Target, an IS110 family transposase from Bacillota: MKSILSVGMDVHKNSFSLCAYDGYTGEIVSESTFASDVKLVIKFIETLKSRYENDVEIKCGYEAGCLGYSLYKSLTARGVDCIILAPTTMQVSAKIRW

Starting nanobody, numbered sequentially along its chain: EVQLVESGGGLVQPGGSLRLSCTASGMTFRYNPSGWYRQAPGNQRELAATISPTGRTKYADSVKGRFTISRDKNTVYLQMNSLKPEDTAVYYCHLNALDRGINEVDYWGQGTQVTVSS

Folding the sequences together gives this model.
Amino acid sequence: MKSILSVGMDVHKNSFSLCAYDGYTGEIVSESTFASDVKLVIKFIETLKSRYENDVEIKCGYEAGCLGYSLYKSLTARGVDCIILAPTTMQVSAKIRW
Amino acid sequence: EVQLVESGGGLVQPGGSLRLSCTASGMTFRYNPSGWYRQAPGNQRELAATISPTGRTKYADSVKGRFTISRDKNTVYLQMNSLKPEDTAVYYCHLNALDRGINEVDYWGQGTQVTVSS
Repeated sequence: MKSILSVGMDVHKNSFSLCAYDGYTGEIVSESTFASDVKLVIKFIETLKSRYENDVEIKCGYEAGCLGYSLYKSLTARGVDCIILAPTTMQVSAKIRW
Repeated sequence: EVQLVESGGGLVQPGGSLRLSCTASGMTFRYNPSGWYRQAPGNQRELAATISPTGRTKYADSVKGRFTISRDKNTVYLQMNSLKPEDTAVYYCHLNALDRGINEVDYWGQGTQVTVSS
């Protein structure tokens, strides 16, 4: 069975916070906060893919906000499987809070 | 601080078995590549067995069919069966972890001696 990682992104003007969760256990696999630079998001995702020997499905998501659709376009253009959540939709990680 | 502590080494007769354990503090084996390496006197450290985050295992040809790597959240194991004098070495636990999501860091245990002798 192929591994699944869900990456929640908390998007701010000057920083991105990413958290990757195992799709079956809900446990945090990796997390990082860095500058609001799409290339760093790509590096975060590619690092995970490499460690899983490309035997993983990764889906990213973030709430629509001031960056709106432009971040989605940038990520999709670089091959990232990404979705935009409604402004009031909680990320999966927020729902799993212990 | 990540610390790896090996146990289970010792003296065993040819044909015997040993089970090595390595416990991690401050880190998990489940989502991080890990494994066992060994170094005999006069030789370079060599891979014995590895296990990936997806559970995929790899073994050195010299141990295939005799050694089995496995893990749980905090511990990685090496079951060593049908031991031969050639398996005599210091066995090191290895963990490849991420620091801040994008920087790979290698951690090594201090090693446990395995001696196979009559």

However plausible they look, the structures and binding effects below are computed, not measured.

## Variant 1

Problem: What does L98R, in CDR3, do to the starting design?

Solution: It is predicted to impair binding severely. Leu98 packs against the target's Thr47 and Arg51, whereas the variant has no reliable pose. Placing a positive charge beside that arginine is a likely cause.

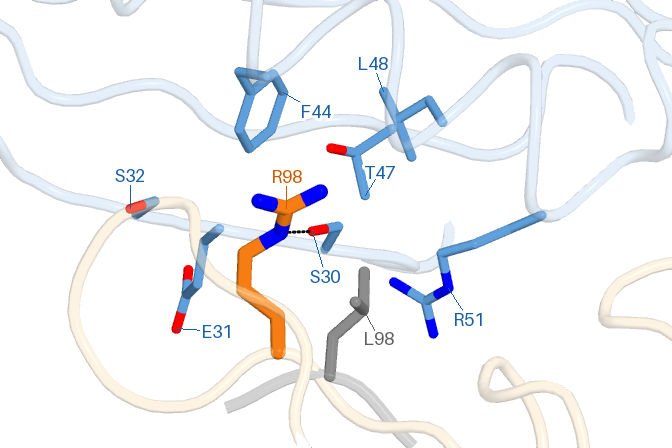
L98R near target Thr47 and Arg51, with the old side chain gray, the new one orange and target residues blue. The close-ups each come from a single predicted structure, whose polar contacts are dashed; the text counts only contacts that most of the models share.

## Variant 2

Problem: How does Y31W, in CDR1, compare with the incumbent, still the starting design?

Solution: The predicted effect is negative. Tyr31 rests against target Asp22, Glu27 and Val29 and hydrogen-bonds to Thr25 and Glu27. Tryptophan bonds to target Asp22 and Tyr52 instead, and binder Arg30 also leaves Glu27 for Asp22. The larger ring seems to displace the loop.

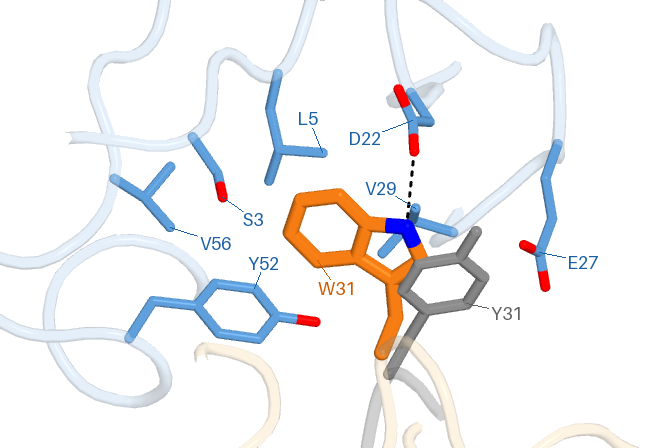
Y31W among target Asp22, Glu27, Val29 and Tyr52.

## Variant 3

Problem: What follows from S52R+R100N, in CDR2 and CDR3?

Solution: The pair is predicted to improve binding and becomes the incumbent. Binder Ser52 hydrogen-bonds to target Glu53; the longer, positive arginine forms a salt bridge there and reaches the backbone of target Ser50 and Arg51. Binder Asn100 keeps the backbone bond to target Ser32 and adds a side-chain bond. Neither edit can be credited alone.

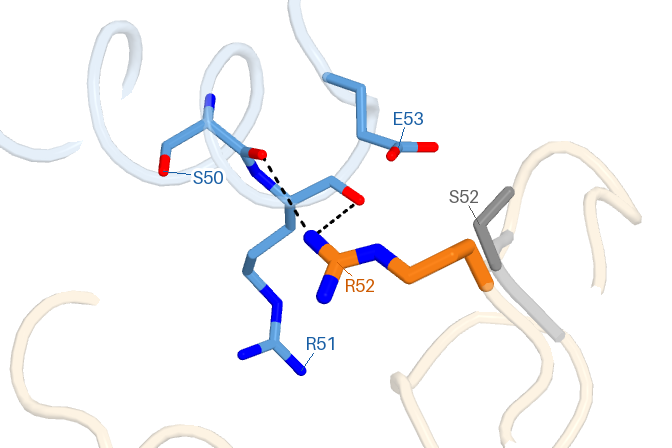
S52R beside target Ser50, Arg51 and Glu53.

## Variant 4

Problem: What happens with A97W, in CDR3?

Solution: Predicted binding is essentially unchanged, so the incumbent stays. Alanine and tryptophan both merely graze target Arg51, so the ring adds no real contact. Elsewhere, binder Arg56 and Ile102 lose their packing against target Asp55 and Phe34, respectively.

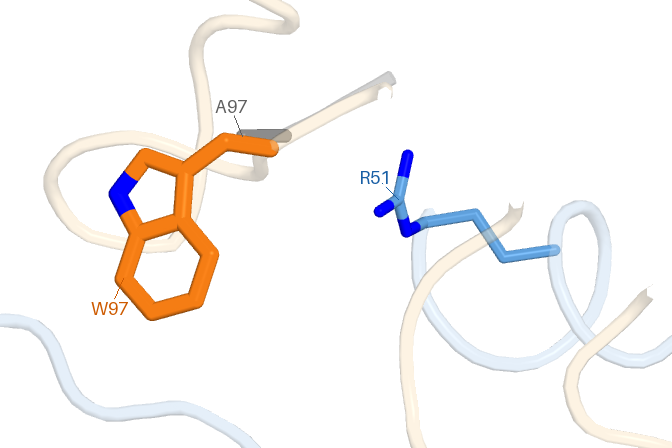
A97W near target Arg51.

## Variant 5

Problem: How does P53Q, in CDR2, fare?

Solution: This edit is predicted to impair binding. Glutamine keeps proline's packing against target Arg51 and Tyr52 and adds a hydrogen bond to the Arg51 backbone. However, the salt bridge from framework Lys73 to target Glu27 disappears. Proline's rigidity may help position the surrounding binder residues.

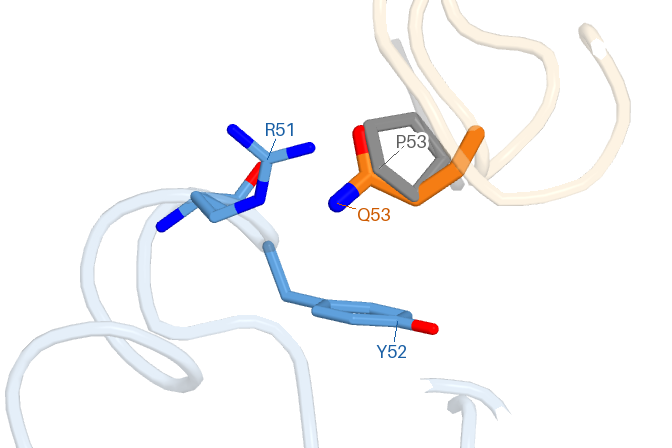
P53Q against target Arg51 and Tyr52.

## Variant 6

Problem: What is the effect of P33R, in CDR1?

Solution: The predicted effect is neutral, and the edit is dropped. Pro33 lies against target Arg51, and arginine brings a like charge close to it. Binder Arg52 also loses its bond to that residue's backbone. These contacts do not explain the tolerance.

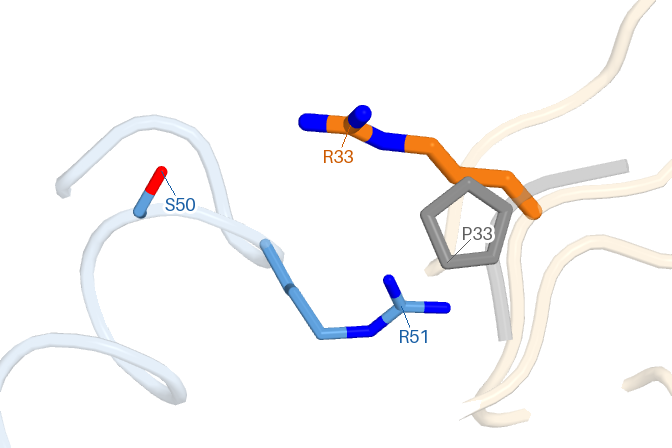
P33R near target Ser50 and Arg51.

## Variant 7

Problem: Where does N96Y, in CDR3, leave the design?

Solution: The predicted effect is strongly negative. Asn96 hydrogen-bonds to target Arg51 through both backbone and side chain, but tyrosine retains only the backbone bond. Salt bridges from binder Glu104 to target Arg51 and binder Lys73 to target Glu27 also vanish. The ring probably crowds the polar groups around the arginine.

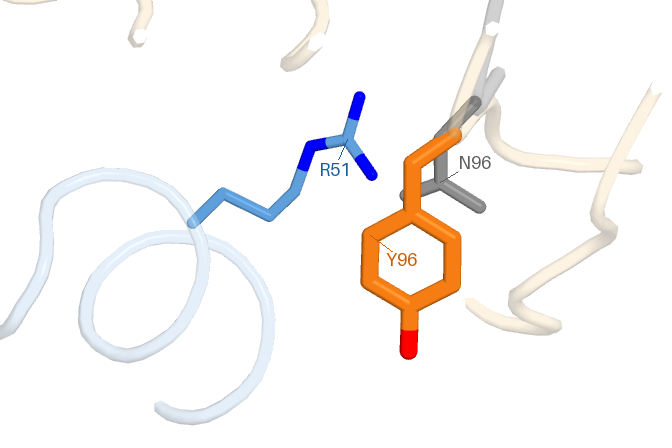
N96Y beside target Arg51.

## Variant 8

Problem: What does Y31H do in CDR1?

Solution: Predicted binding holds about level, and the incumbent keeps its tyrosine. Histidine preserves the packing against target Asp22, Glu27 and Val29 and the hydrogen bond to Glu27, though not that to Thr25. A modest ring that can bond to Glu27 appears sufficient.

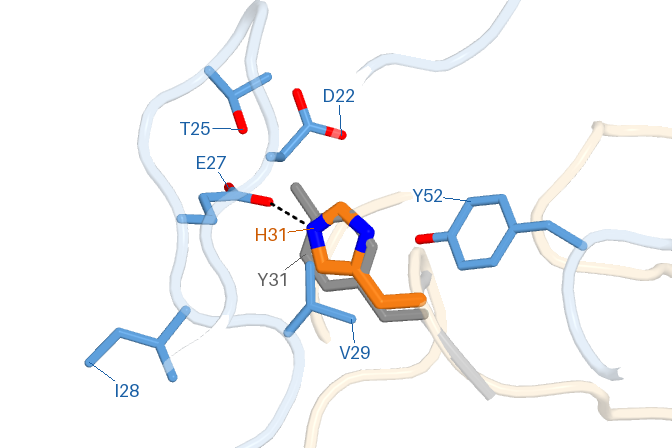
Y31H among target Asp22, Thr25, Glu27 and Val29.

## Variant 9

Problem: How does the design respond to L98P, in CDR3?

Solution: Proline is predicted to impair binding. It still touches target Arg51 but gives up leucine's packing against Thr47, and binder Asn96 loses its side-chain bond to Arg51. New backbone bonds elsewhere apparently do not compensate. Together with L98R, this suggests a need for an uncharged side chain with leucine's reach.

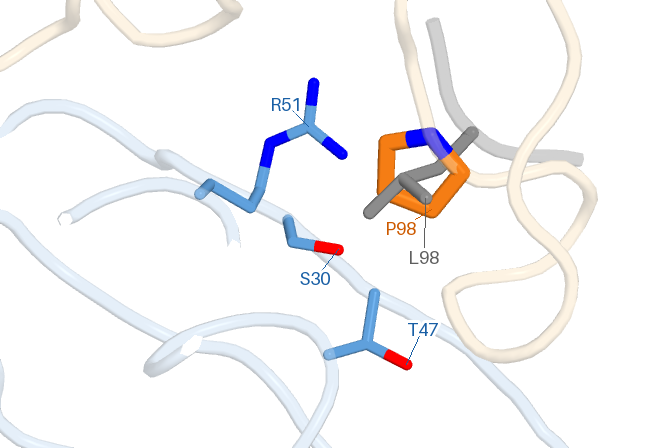
L98P near target Thr47 and Arg51.

## Variant 10

Problem: What comes of G101K, in CDR3?

Solution: The predicted effect is positive, and the edit joins the incumbent. Glycine only skims the target, whereas lysine hydrogen-bonds to the backbone of target Thr33. Neighbouring binder Ile102 gains packing against target Phe44 and Thr47, so the loop may be better seated on the helix.

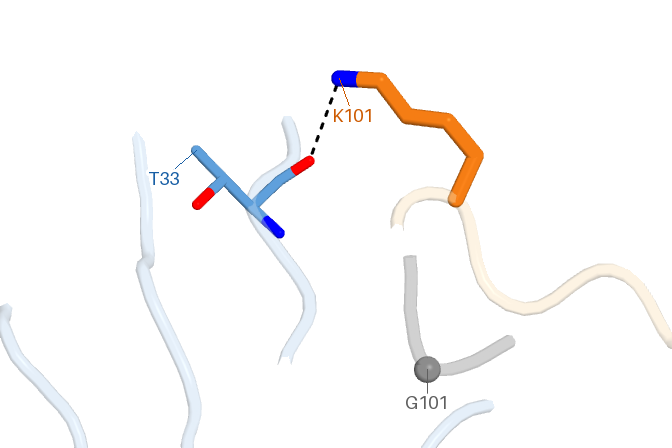
G101K beside target Thr33, with the old binder laid onto the new pose.

## Variant 11

Problem: How does N32L, in CDR1, compare?

Solution: A large loss of binding is predicted. Asn32 hydrogen-bonds to target Arg51, which leucine, similar in size but nonpolar, scarcely contacts. Binder Glu104 loses its salt bridge to that arginine, and binder Lys101 its bond to target Thr33. The amide probably helps organize the wider interface.

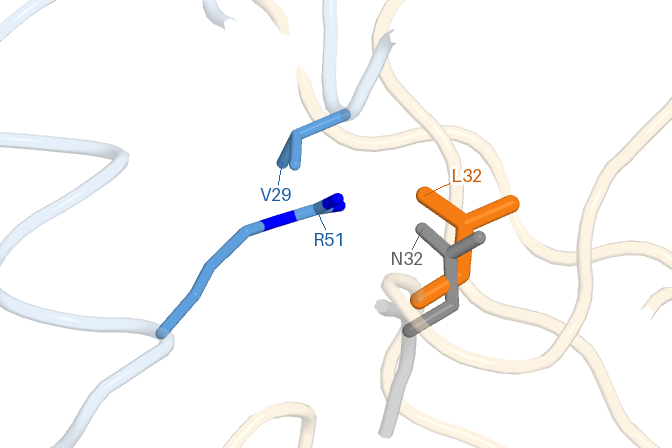
N32L near target Val29 and Arg51.

## Variant 12

Problem: What happens when R52S+N100R restores the starting residues at these CDR2 and CDR3 positions?

Solution: The predicted effect is negligible, and the incumbent stays. Binder Ser52 bonds to target Glu53 but gives up arginine's bonds to the Ser50 and Arg51 backbone. Binder Arg100 bonds to target Ser32, while positions 100 and 101 release target Thr33. The earlier pair thus seems dispensable once Lys101 is present, for reasons the contacts leave unclear.

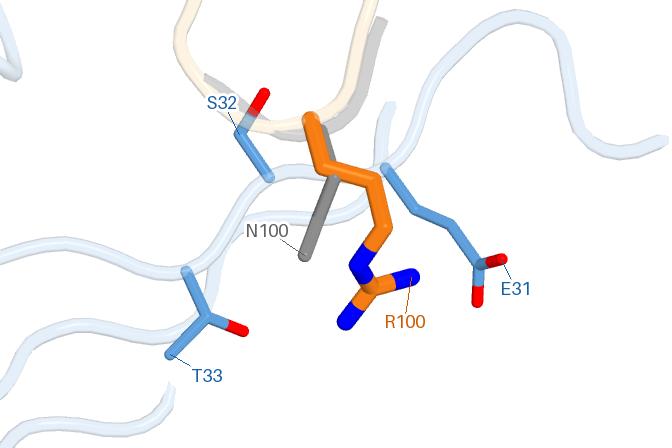
N100R alongside target Glu31, Ser32 and Thr33.

## Variant 13

Problem: What does N32I+D99S, in CDR1 and CDR3, produce?

Solution: These edits are predicted to impair binding greatly, leaving no trustworthy pose. Isoleucine cannot supply Asn32's hydrogen bond to target Arg51, while binder Asp99 has only glancing contact with target Glu31 and Ser32. N32L makes position 32 the likelier cause, although D99S is not tested alone.

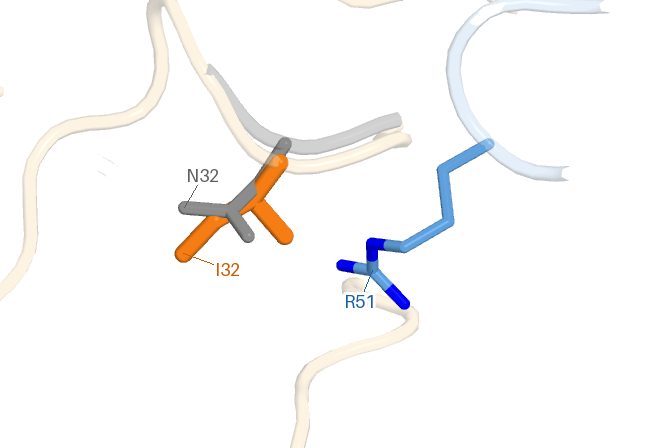
N32I near target Arg51.

## Variant 14

Problem: How does A97W, in CDR3, fare now that the incumbent carries Lys101?

Solution: Here it is predicted to improve binding, and it is carried forward. Like alanine, tryptophan hardly reaches target Arg51, but binder Leu98 gains packing against target Leu48, and binder Pro53 against Arg51. Given the earlier neutral result, the benefit is probably indirect and dependent on the surrounding loop.

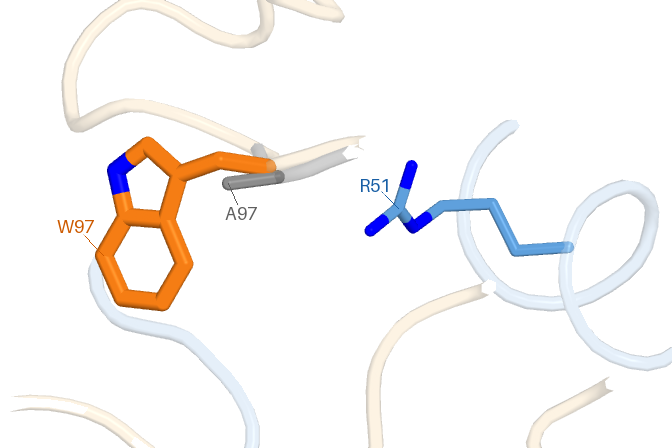
A97W near target Arg51.

## Variant 15

Problem: What results from T54H+E104S, in CDR2 and CDR3?

Solution: Together they have a negative predicted effect. Histidine keeps threonine's contacts with target Tyr52 and Glu53, adding a bond to the Tyr52 backbone and packing against Asp55. Serine loses Glu104's packing on target Thr47 and its salt bridge to Arg51, and binder Arg56 loses its bridge to target Asp55. The missing charge pairs could explain the result, but neither edit is isolated.

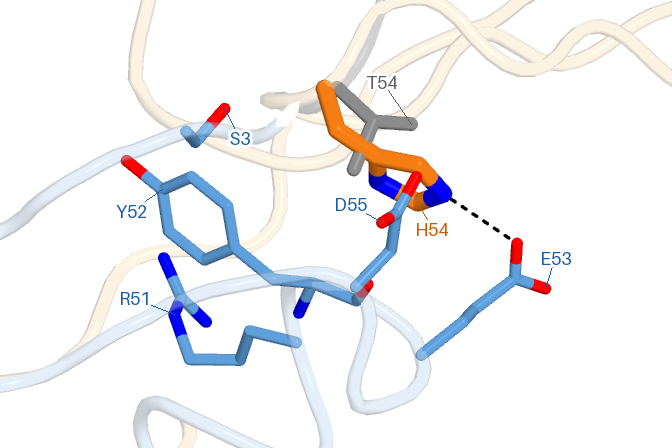
T54H among target Tyr52, Glu53 and Asp55.

## Variant 16

Problem: What does R56H do in CDR2?

Solution: Little change in binding is predicted, so arginine stays. Its salt bridges to target Glu53 and Asp55 give way to a histidine hydrogen bond to Glu53, with packing there preserved. A polar contact seems enough at this acidic loop.

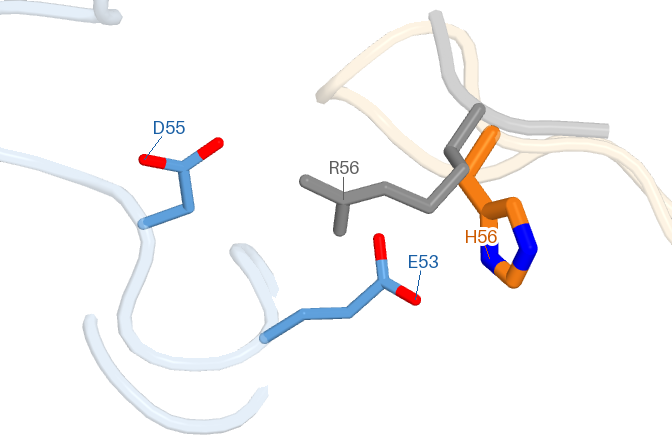
R56H beside target Glu53 and Asp55.

## Variant 17

Problem: What is the outcome of P53D, in CDR2?

Solution: Aspartate is predicted to impair binding sharply. Proline packs against target Arg51 and Tyr52, whereas this variant cannot be placed with confidence. As with glutamine, losing the rigid, nonpolar ring may matter, and burying a charge could add to the cost.

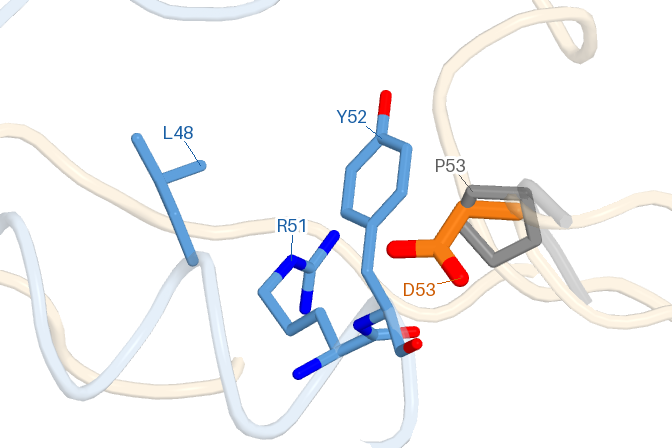
P53D near target Leu48, Arg51 and Tyr52, with the variant laid onto the earlier design's pose.

## What the predictions favor

The best design is variant 14, carrying S52R+A97W+R100N+G101K. It has a confidently modelled interface and is predicted to bind far better than the start.

Final sequence: EVQLVESGGGLVQPGGSLRLSCTASGMTFRYNPSGWYRQAPGNQRELAATIRPTGRTKYADSVKGRFTISRDKNTVYLQMNSLKPEDTAVYYCHLNWLDNKINEVDYWGQGTQVTVSS

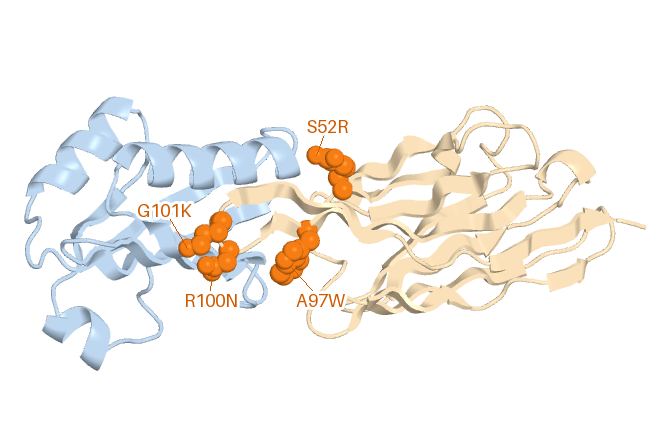
The final complex, with the target pale blue, the binder pale orange and side chains that differ from the start as orange spheres.

The predictions favor a binder built around target Arg51. Binder Asn32 and Asn96 supply compact hydrogen-bonding amides, Glu104 supplies an opposite charge, and Pro53 and Leu98 provide nonpolar packing. Binder Ile102 extends that packing to target Phe34, Phe44 and Thr47.

Around this core, they favor a modest, hydrogen-bonding ring at binder position 31 facing target Glu27, and polar or basic residues at 52 and 56 facing target Glu53. Lysine at binder position 101 reaches the target's Thr33 backbone, and tryptophan at 97 helps only in the design that already has it.

The binder changes to avoid are a nonpolar residue at 32, tryptophan at 31, tyrosine at 96, glutamine or aspartate at 53, and arginine or proline at 98. New contacts bring no predicted gain in variants that also disturb the existing ones around target Arg51.